A lysine just behind the amino terminus of the target lay where the heavy and light chains of an antibody Fv met its surface. Around it were a terminal loop, strands bearing both acidic and nonpolar side chains, and neighbouring helices. The target was a type II toxin-antitoxin mRNA interferase toxin of the RelE/StbE family, from Pseudomonadota.

Target sequence: MKTYELKFRETALKEWRQLDSTVRKQFLKKLEERVVTPHVASARLSGMADCYKIKLVASGYRLVYQVVDGELVVLVIAIGKREADEAYRKARTRLG

Starting Fv: VH: QITLKESGPTLVKPTQTLTLTCTFSGFDDGGDLAGFSWIRQPPGKALEWLASIYYKDKKVYNPSLKSRLTVTKDTSKNQVVLTMTNMDPVDTATYYCARIVRNALKYWGQGTLVTVSS VL: DIQMTQSPSSLSTSVGDRVTITCRASQDISNNLAWYQQKPGKAPKLLIYDASKLLSGVASRFSGSGSGTDFTFTISSLQPEDVATYFCQQYKSLSFTFGQGTKLEIK

All structures and binding effects described here were computed, not measured. The prefixes H: and L: mark the binder's heavy and light chains, and residues without a prefix belong to the target. Numbering runs sequentially along each chain rather than following an antibody scheme. Each step was made on the best design so far, called the baseline, and compared with it.

## Step 1: L:L55S

The swap L:L55S replaced a CDR-L2 leucine that only grazed Gly70 and Leu72. The variant showed greatly reduced predicted binding and was set aside. It could not be placed reliably on the target. Such light contacts do not explain so large a loss, although L:Leu55 may have supported neighbouring binder residues in a way that a small, polar serine could not.

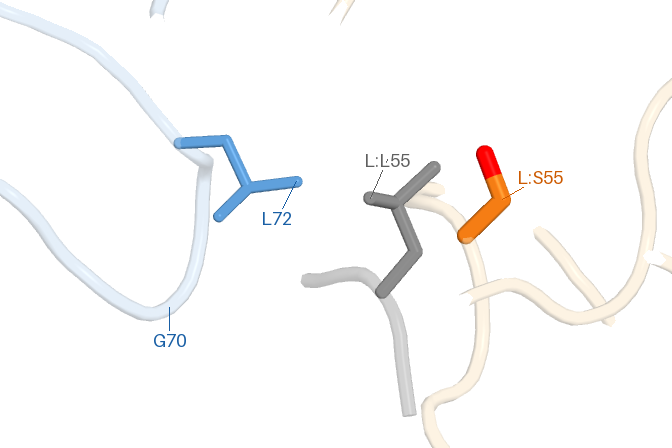
L:L55S is shown beside Gly70 and Leu72, with the old side chain gray, the new one orange and target residues blue. These views use one predicted model apiece and draw its polar contacts as dashes; the discussion ignores those that don't recur across predictions.

## Step 2: H:V101F

In CDR-H3, H:V101F enlarged a valine that rested against Tyr4, Glu5 and Leu72. With this swap, the modelled complex seemed more loosely bound, and valine stayed. No dependable binding geometry emerged. Phenylalanine preserved the nonpolar character of the position, so the likelier difficulty was fitting its ring into a space suited to valine.

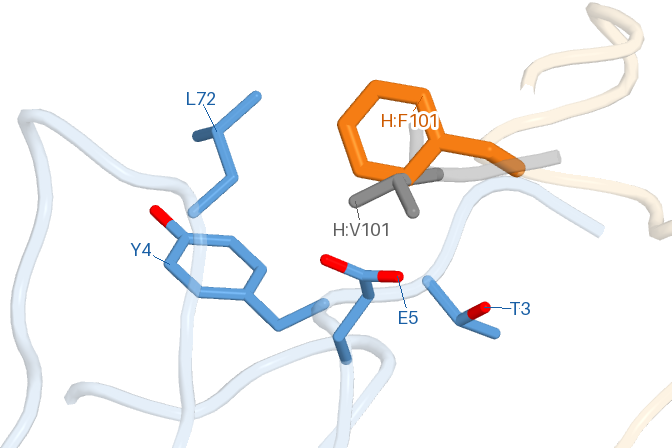
H:V101F is shown with Thr3, Tyr4, Glu5 and Leu72.

## Step 3: H:L33H and H:R102M

H:L33H changed a CDR-H1 leucine touching Leu31, Glu32 and Val35. Alongside it, H:R102M removed a CDR-H3 arginine that lay against Lys2, Tyr4 and Leu72, formed a backbone hydrogen bond with Thr3, and held its positive charge near that of Lys2. Once both swaps were made, the predicted interaction was undermined, and neither was kept.

H:Met102 retained the packing and backbone bond and added packing against Thr3, while L:Asp50 gained a salt bridge to Lys2. H:His33, however, touched only Glu32. Lost nonpolar contact there may have outweighed any relief of repulsion, but the two effects were not separated.

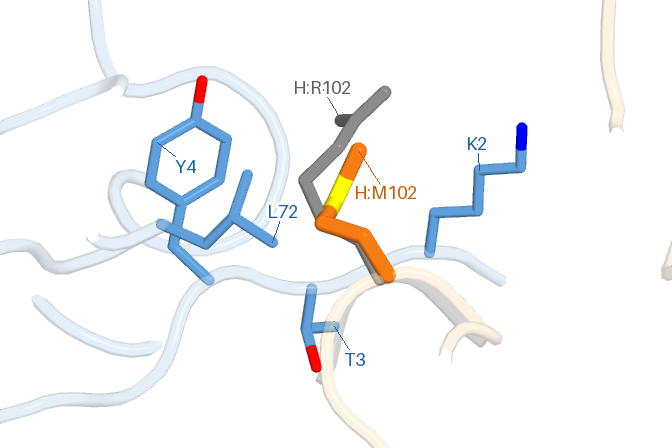
H:R102M is shown with Lys2, Thr3, Tyr4 and Leu72.

## Step 4: L:N32E

L:N32E put an acid in place of the CDR-L1 asparagine that hydrogen-bonded to Lys2. With this swap, the binder's computed hold on the target was essentially unchanged, and the baseline stood. L:Glu32 formed a salt bridge with Lys2, but the cost of desolvating and ordering a longer, charged side chain may have cancelled the attraction.

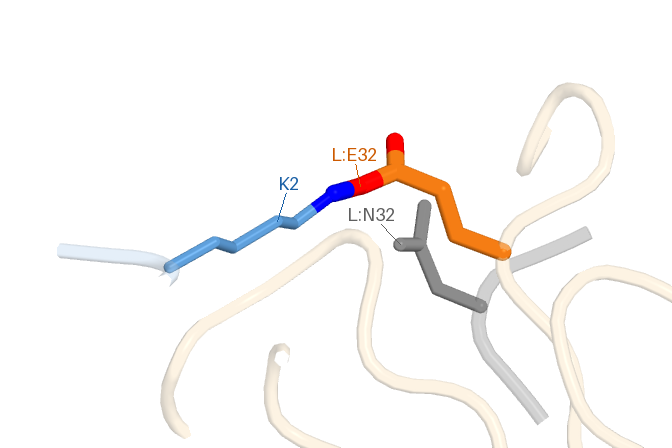
L:N32E is shown next to Lys2.

## Step 5: H:R102E

H:R102E reversed the charge of the arginine lying along Lys2, Tyr4 and Leu72. The variant showed sharply reduced predicted binding and was dropped. Its position on the target was uncertain. Although an acid might have been expected to complement Lys2, glutamate probably covered Tyr4 and Leu72 poorly and brought a strongly hydrated group against their nonpolar surfaces.

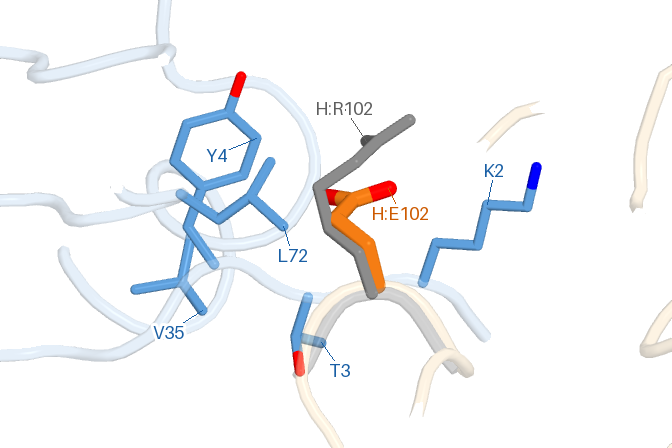
H:R102E is shown among Lys2, Thr3, Tyr4, Val35 and Leu72.

## Step 6: H:Y55K

In CDR-H2, H:Y55K replaced a tyrosine that leaned on Met1 and Glu32. With lysine there, the modelled complex seemed far more loosely bound, so tyrosine remained. The variant had no well-defined placement. Any attraction to Glu32 was apparently a poor substitute for the broad, rigid surface of an aromatic ring.

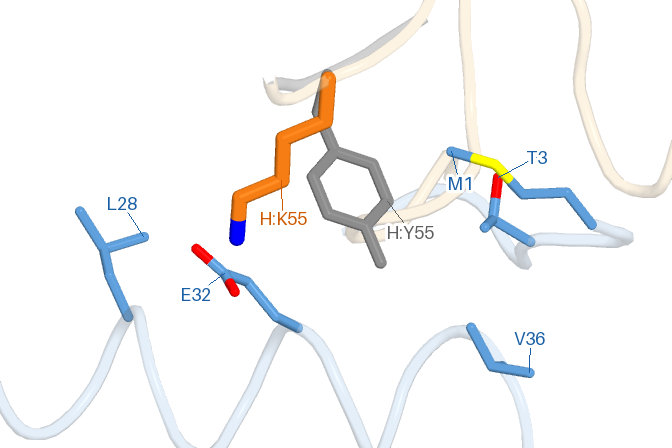
H:Y55K is laid onto the earlier design's pose, near Met1, Leu28 and Glu32.

## Step 7: H:R102W and L:N32D

H:R102W replaced the arginine contacting Lys2, Tyr4 and Leu72, while L:N32D replaced the asparagine hydrogen-bonded to Lys2. Once these swaps were made, the predicted interaction was greatly strengthened, and the double variant became the baseline.

H:Trp102 spread across Lys2, Thr3, Tyr4 and Leu72 and kept the backbone bond to Thr3. L:Asp32 formed a salt bridge with Lys2, while H:Leu33 lost touch with Val35. The pair plausibly covered the nonpolar patch while giving Lys2 an opposite charge in place of a like one. Neither swap was tested alone, so the gain belonged to the combination.

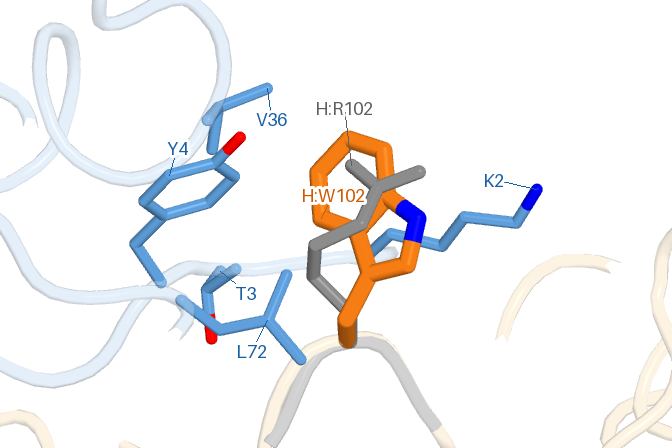
H:R102W is shown with Lys2, Thr3, Tyr4, Val36 and Leu72.

## Step 8: H:Y55E and H:K106H

H:Y55E changed the tyrosine resting on Glu32. H:K106H changed a CDR-H3 lysine that now formed salt bridges with Glu5 and Glu71 and a hydrogen bond to the Glu71 backbone. With both swaps, the binder's computed hold loosened severely, and the pair was discarded.

No trustworthy arrangement of the complex was found. One swap put an acid near an acid, and the other left an acidic patch facing a mostly neutral histidine, so either could have contributed.

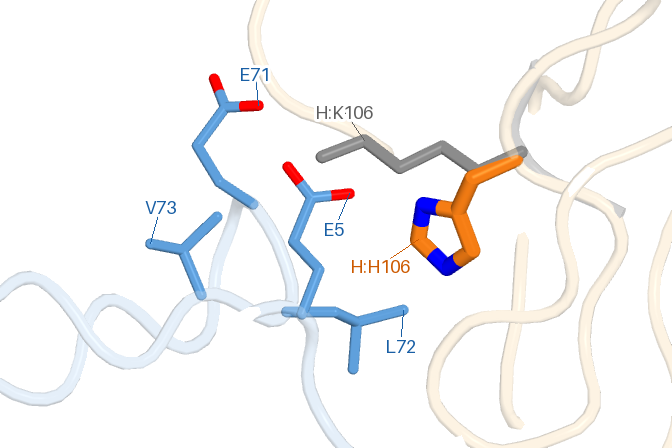
H:K106H is laid onto the earlier design's pose, beside Glu5, Glu71, Leu72 and Val73.

## Step 9: H:W102E

H:W102E exchanged the tryptophan covering Lys2, Thr3, Tyr4 and Leu72 for glutamate. The variant showed much weaker predicted binding, and tryptophan was retained. New contacts could not be assigned with confidence. Glutamate had now fared badly against both arginine and tryptophan, suggesting that this position needed packing surface more than a counter-charge for Lys2.

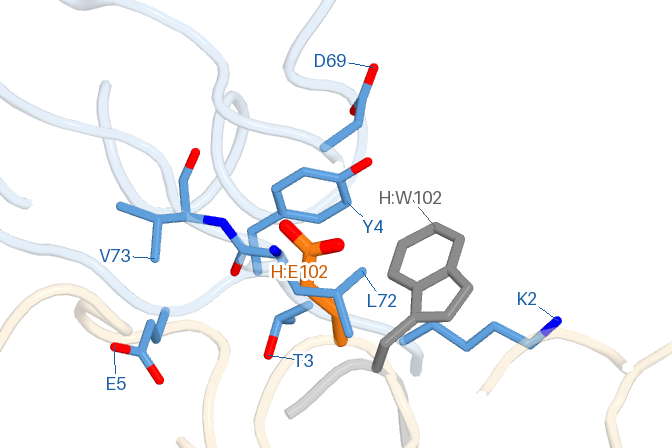
H:W102E is laid onto the earlier design's pose, among Lys2, Thr3, Tyr4, Glu5 and Leu72.

## Step 10: H:L33I

H:L33I substituted an isomer for the leucine, which in this baseline touched Glu32. With isoleucine, the modelled complex seemed much more loosely bound, and the swap was rejected. The variant did not settle into a reliable position. The leucine's modest contact hardly accounted for this, but branching closer to the backbone may have disturbed the shape of CDR-H1.

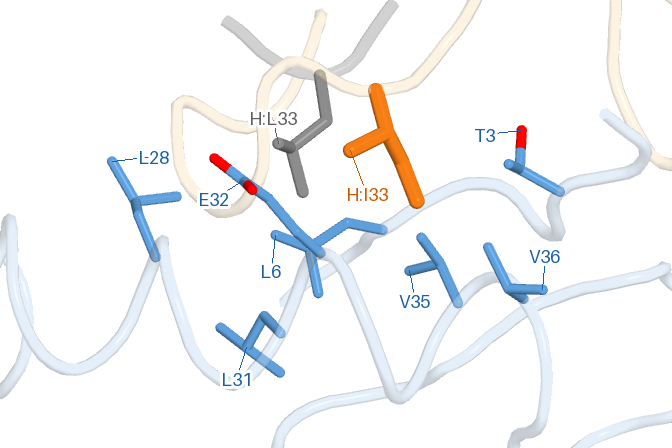
H:L33I is laid onto the earlier design's pose, near Leu6, Leu28, Leu31, Glu32 and Val35.

## Step 11: H:K106D

H:K106D reversed the charge of the lysine bridging Glu5 and Glu71. Once this swap was made, the predicted interaction was badly undermined, and lysine stayed. The binding geometry was left unresolved. A short, negative side chain would be expected to forfeit the salt bridges and repel the glutamates, an interpretation also consistent with the histidine variant of step 8.

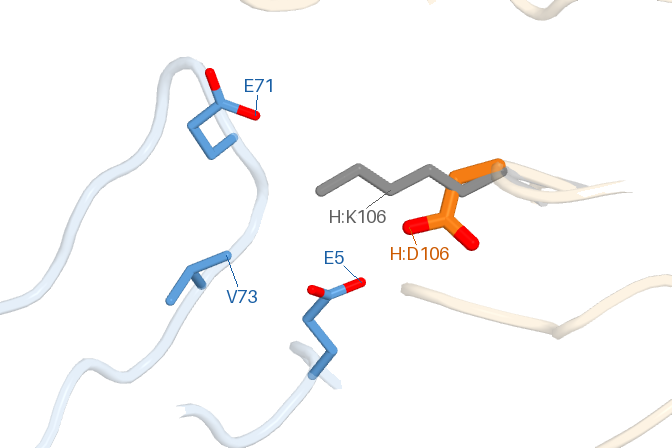
H:K106D is laid onto the earlier design's pose, beside Glu5, Glu71 and Val73.

## Step 12: H:V101H

H:V101H placed histidine where valine met Tyr4, Glu5 and Leu72. With this swap, the binder's computed hold loosened greatly, leaving the baseline as it was. No convincing placement emerged. As with phenylalanine, a ring probably crowded the position, and histidine's polarity may have added a penalty for burial.

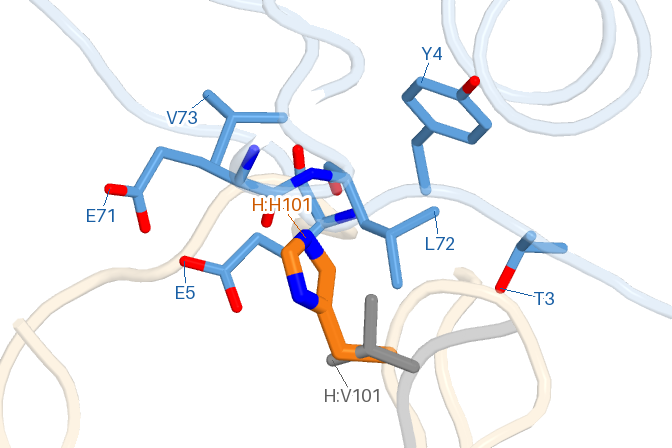
H:V101H is laid onto the earlier design's pose, among Tyr4, Glu5, Glu71 and Leu72.

## Step 13: L:Y91W

In CDR-L3, L:Y91W enlarged the tyrosine that lay against Lys2. The variant showed reduced predicted binding and was not carried forward. L:Trp91 made no persistent contact with the target, although H:Tyr55 regained contact with Met1. The larger ring apparently could not take up the tyrosine's position alongside the lysine.

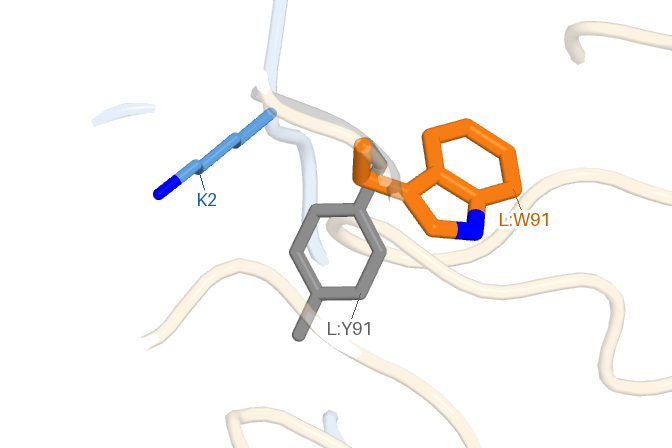
L:Y91W is shown with Lys2.

## Step 14: H:L33V and L:D32E

H:L33V shortened the leucine touching Glu32, and L:D32E lengthened the aspartate paired with Lys2. With these swaps, the modelled complex seemed far more loosely bound, and both were dropped.

H:Val33 touched Leu6 and Glu32, while L:Glu32 kept the salt bridge and also packed against Lys2, so the contacts did not explain the loss. Valine shares isoleucine's branching near the backbone and may have disturbed the loop similarly, but a cost from the longer acid could not be excluded.

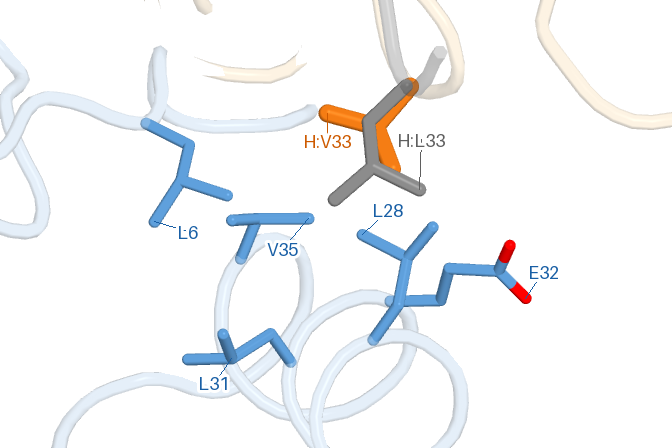
H:L33V is shown with Leu6, Leu28, Leu31, Glu32 and Val35.

## Step 15: H:D32A

On the heavy chain, H:D32A trimmed a CDR-H1 aspartate that had no lasting contact with the target. Once this swap was made, the predicted interaction was strengthened, and the variant became the baseline.

H:Ala32 packed against Leu28 on a target helix, and its neighbour H:Leu33 gained contact with Leu6 and Val35. Removing a charge that had no partner on the target probably let the loop settle against this nonpolar surface.

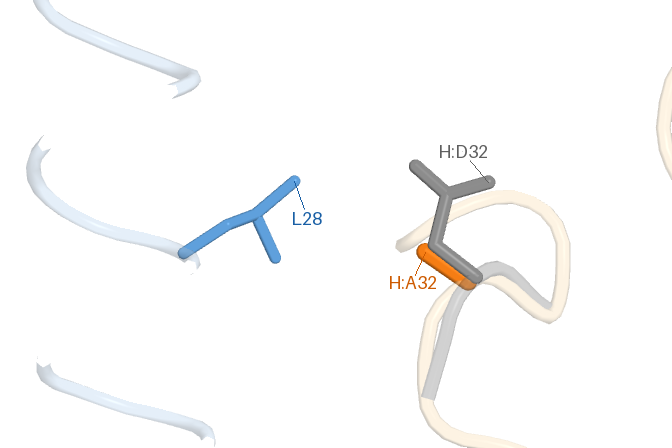
H:D32A is shown beside Leu28.

## Step 16: H:D28Y and H:N103P

H:D28Y replaced a CDR-H1 aspartate that hydrogen-bonded to the Phe8 backbone and touched Phe8 and Leu13. H:N103P replaced a CDR-H3 asparagine resting on Lys2. With the pair, the binder's computed hold loosened sharply, and neither swap was retained.

H:Tyr28 contacted Lys7, Phe8 and Leu13 without the hydrogen bond, H:Pro103 still touched Lys2, and H:Tyr55 picked up Met1. However, H:Asp29 and H:Leu33 lost Leu6, and H:Val101 lost Tyr4. Proline may have distorted CDR-H3, or tyrosine may have displaced CDR-H1; the step could not distinguish these causes.

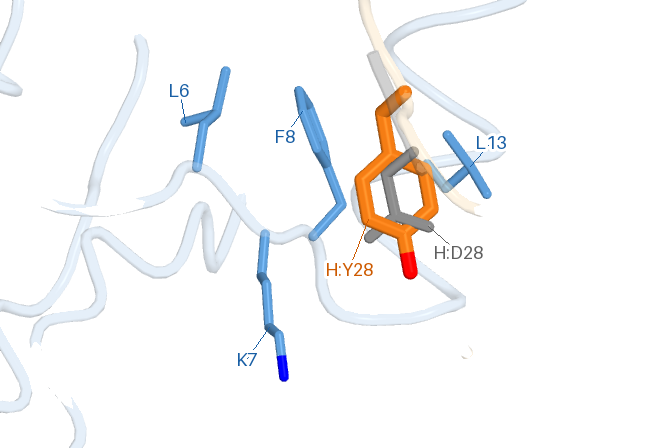
H:D28Y is shown with Leu6, Lys7, Phe8 and Leu13.

## Step 17: H:D28W

H:D28W alone replaced the same aspartate, with its bond to the Phe8 backbone and its contacts with Phe8 and Leu13. The variant showed improved predicted binding and became the baseline.

H:Trp28 nestled among Leu6, Phe8, Leu13 and Trp16. Its side chain hydrogen-bonded to the Leu6 backbone, and its own backbone bonded to Arg17. Hydrogen bonds also appeared from H:Tyr55 to Glu32 and from L:Ser56 to Glu71, although H:Asp29 lost Leu6 and H:Leu33 lost Leu6 and Glu32. The indole probably suited this patch because it combined a broad nonpolar face with a hydrogen-bond donor.

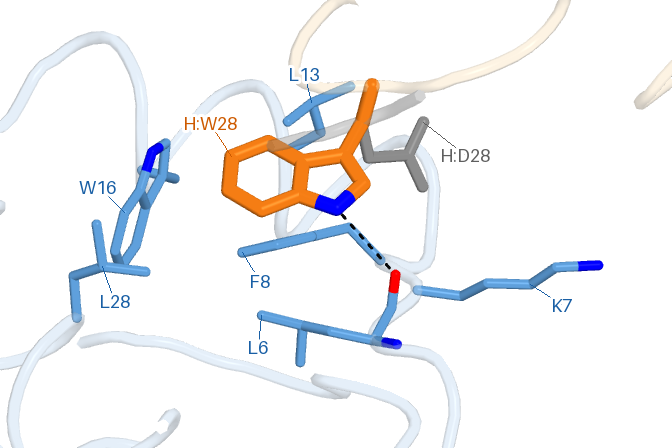
H:D28W is shown among Leu6, Lys7, Phe8, Leu13, Trp16 and Leu28.

## The design and its target

The design from step 17 was the best overall and was predicted to bind far better than the starting Fv. It carried H:D28W, H:D32A, H:R102W and L:N32D.

Final Fv: VH: QITLKESGPTLVKPTQTLTLTCTFSGFWDGGALAGFSWIRQPPGKALEWLASIYYKDKKVYNPSLKSRLTVTKDTSKNQVVLTMTNMDPVDTATYYCARIVWNALKYWGQGTLVTVSS VL: DIQMTQSPSSLSTSVGDRVTITCRASQDISNDLAWYQQKPGKAPKLLIYDASKLLSGVASRFSGSGSGTDFTFTISSLQPEDVATYFCQQYKSLSFTFGQGTKLEIK

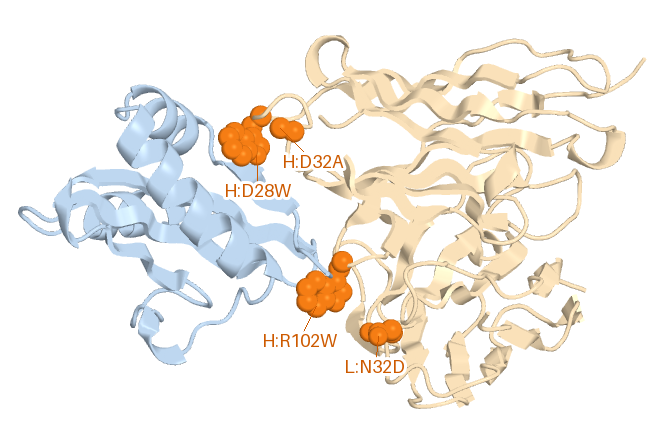
The whole final complex is shown with the target pale blue, the binder pale orange and the side chains that differ from the start as orange spheres.

Around the target's amino terminus, the predictions favored tryptophan at H:102, spanning Lys2, Thr3, Tyr4 and Leu72, together with aspartate at L:32 to pair with Lys2. They also favored tyrosine at L:91, a compact valine at H:101, and a positive lysine at H:106 facing Glu5 and Glu71. H:Tyr107, L:Tyr49 and L:Ser56 supplied further hydrogen bonds but were never varied. Toward the helices, the preferred residues were tryptophan at H:28 for the nonpolar patch around Phe8, a small, uncharged alanine at H:32 against Leu28, and tyrosine at H:55 against Glu32.

The predictions disfavored acids at H:102 and H:106, rings at H:101, charged replacements at H:55 and a larger ring at L:91. They also favored keeping the leucines at H:33 and L:55, where sparse contact with the target did not mean that a side chain could be changed freely.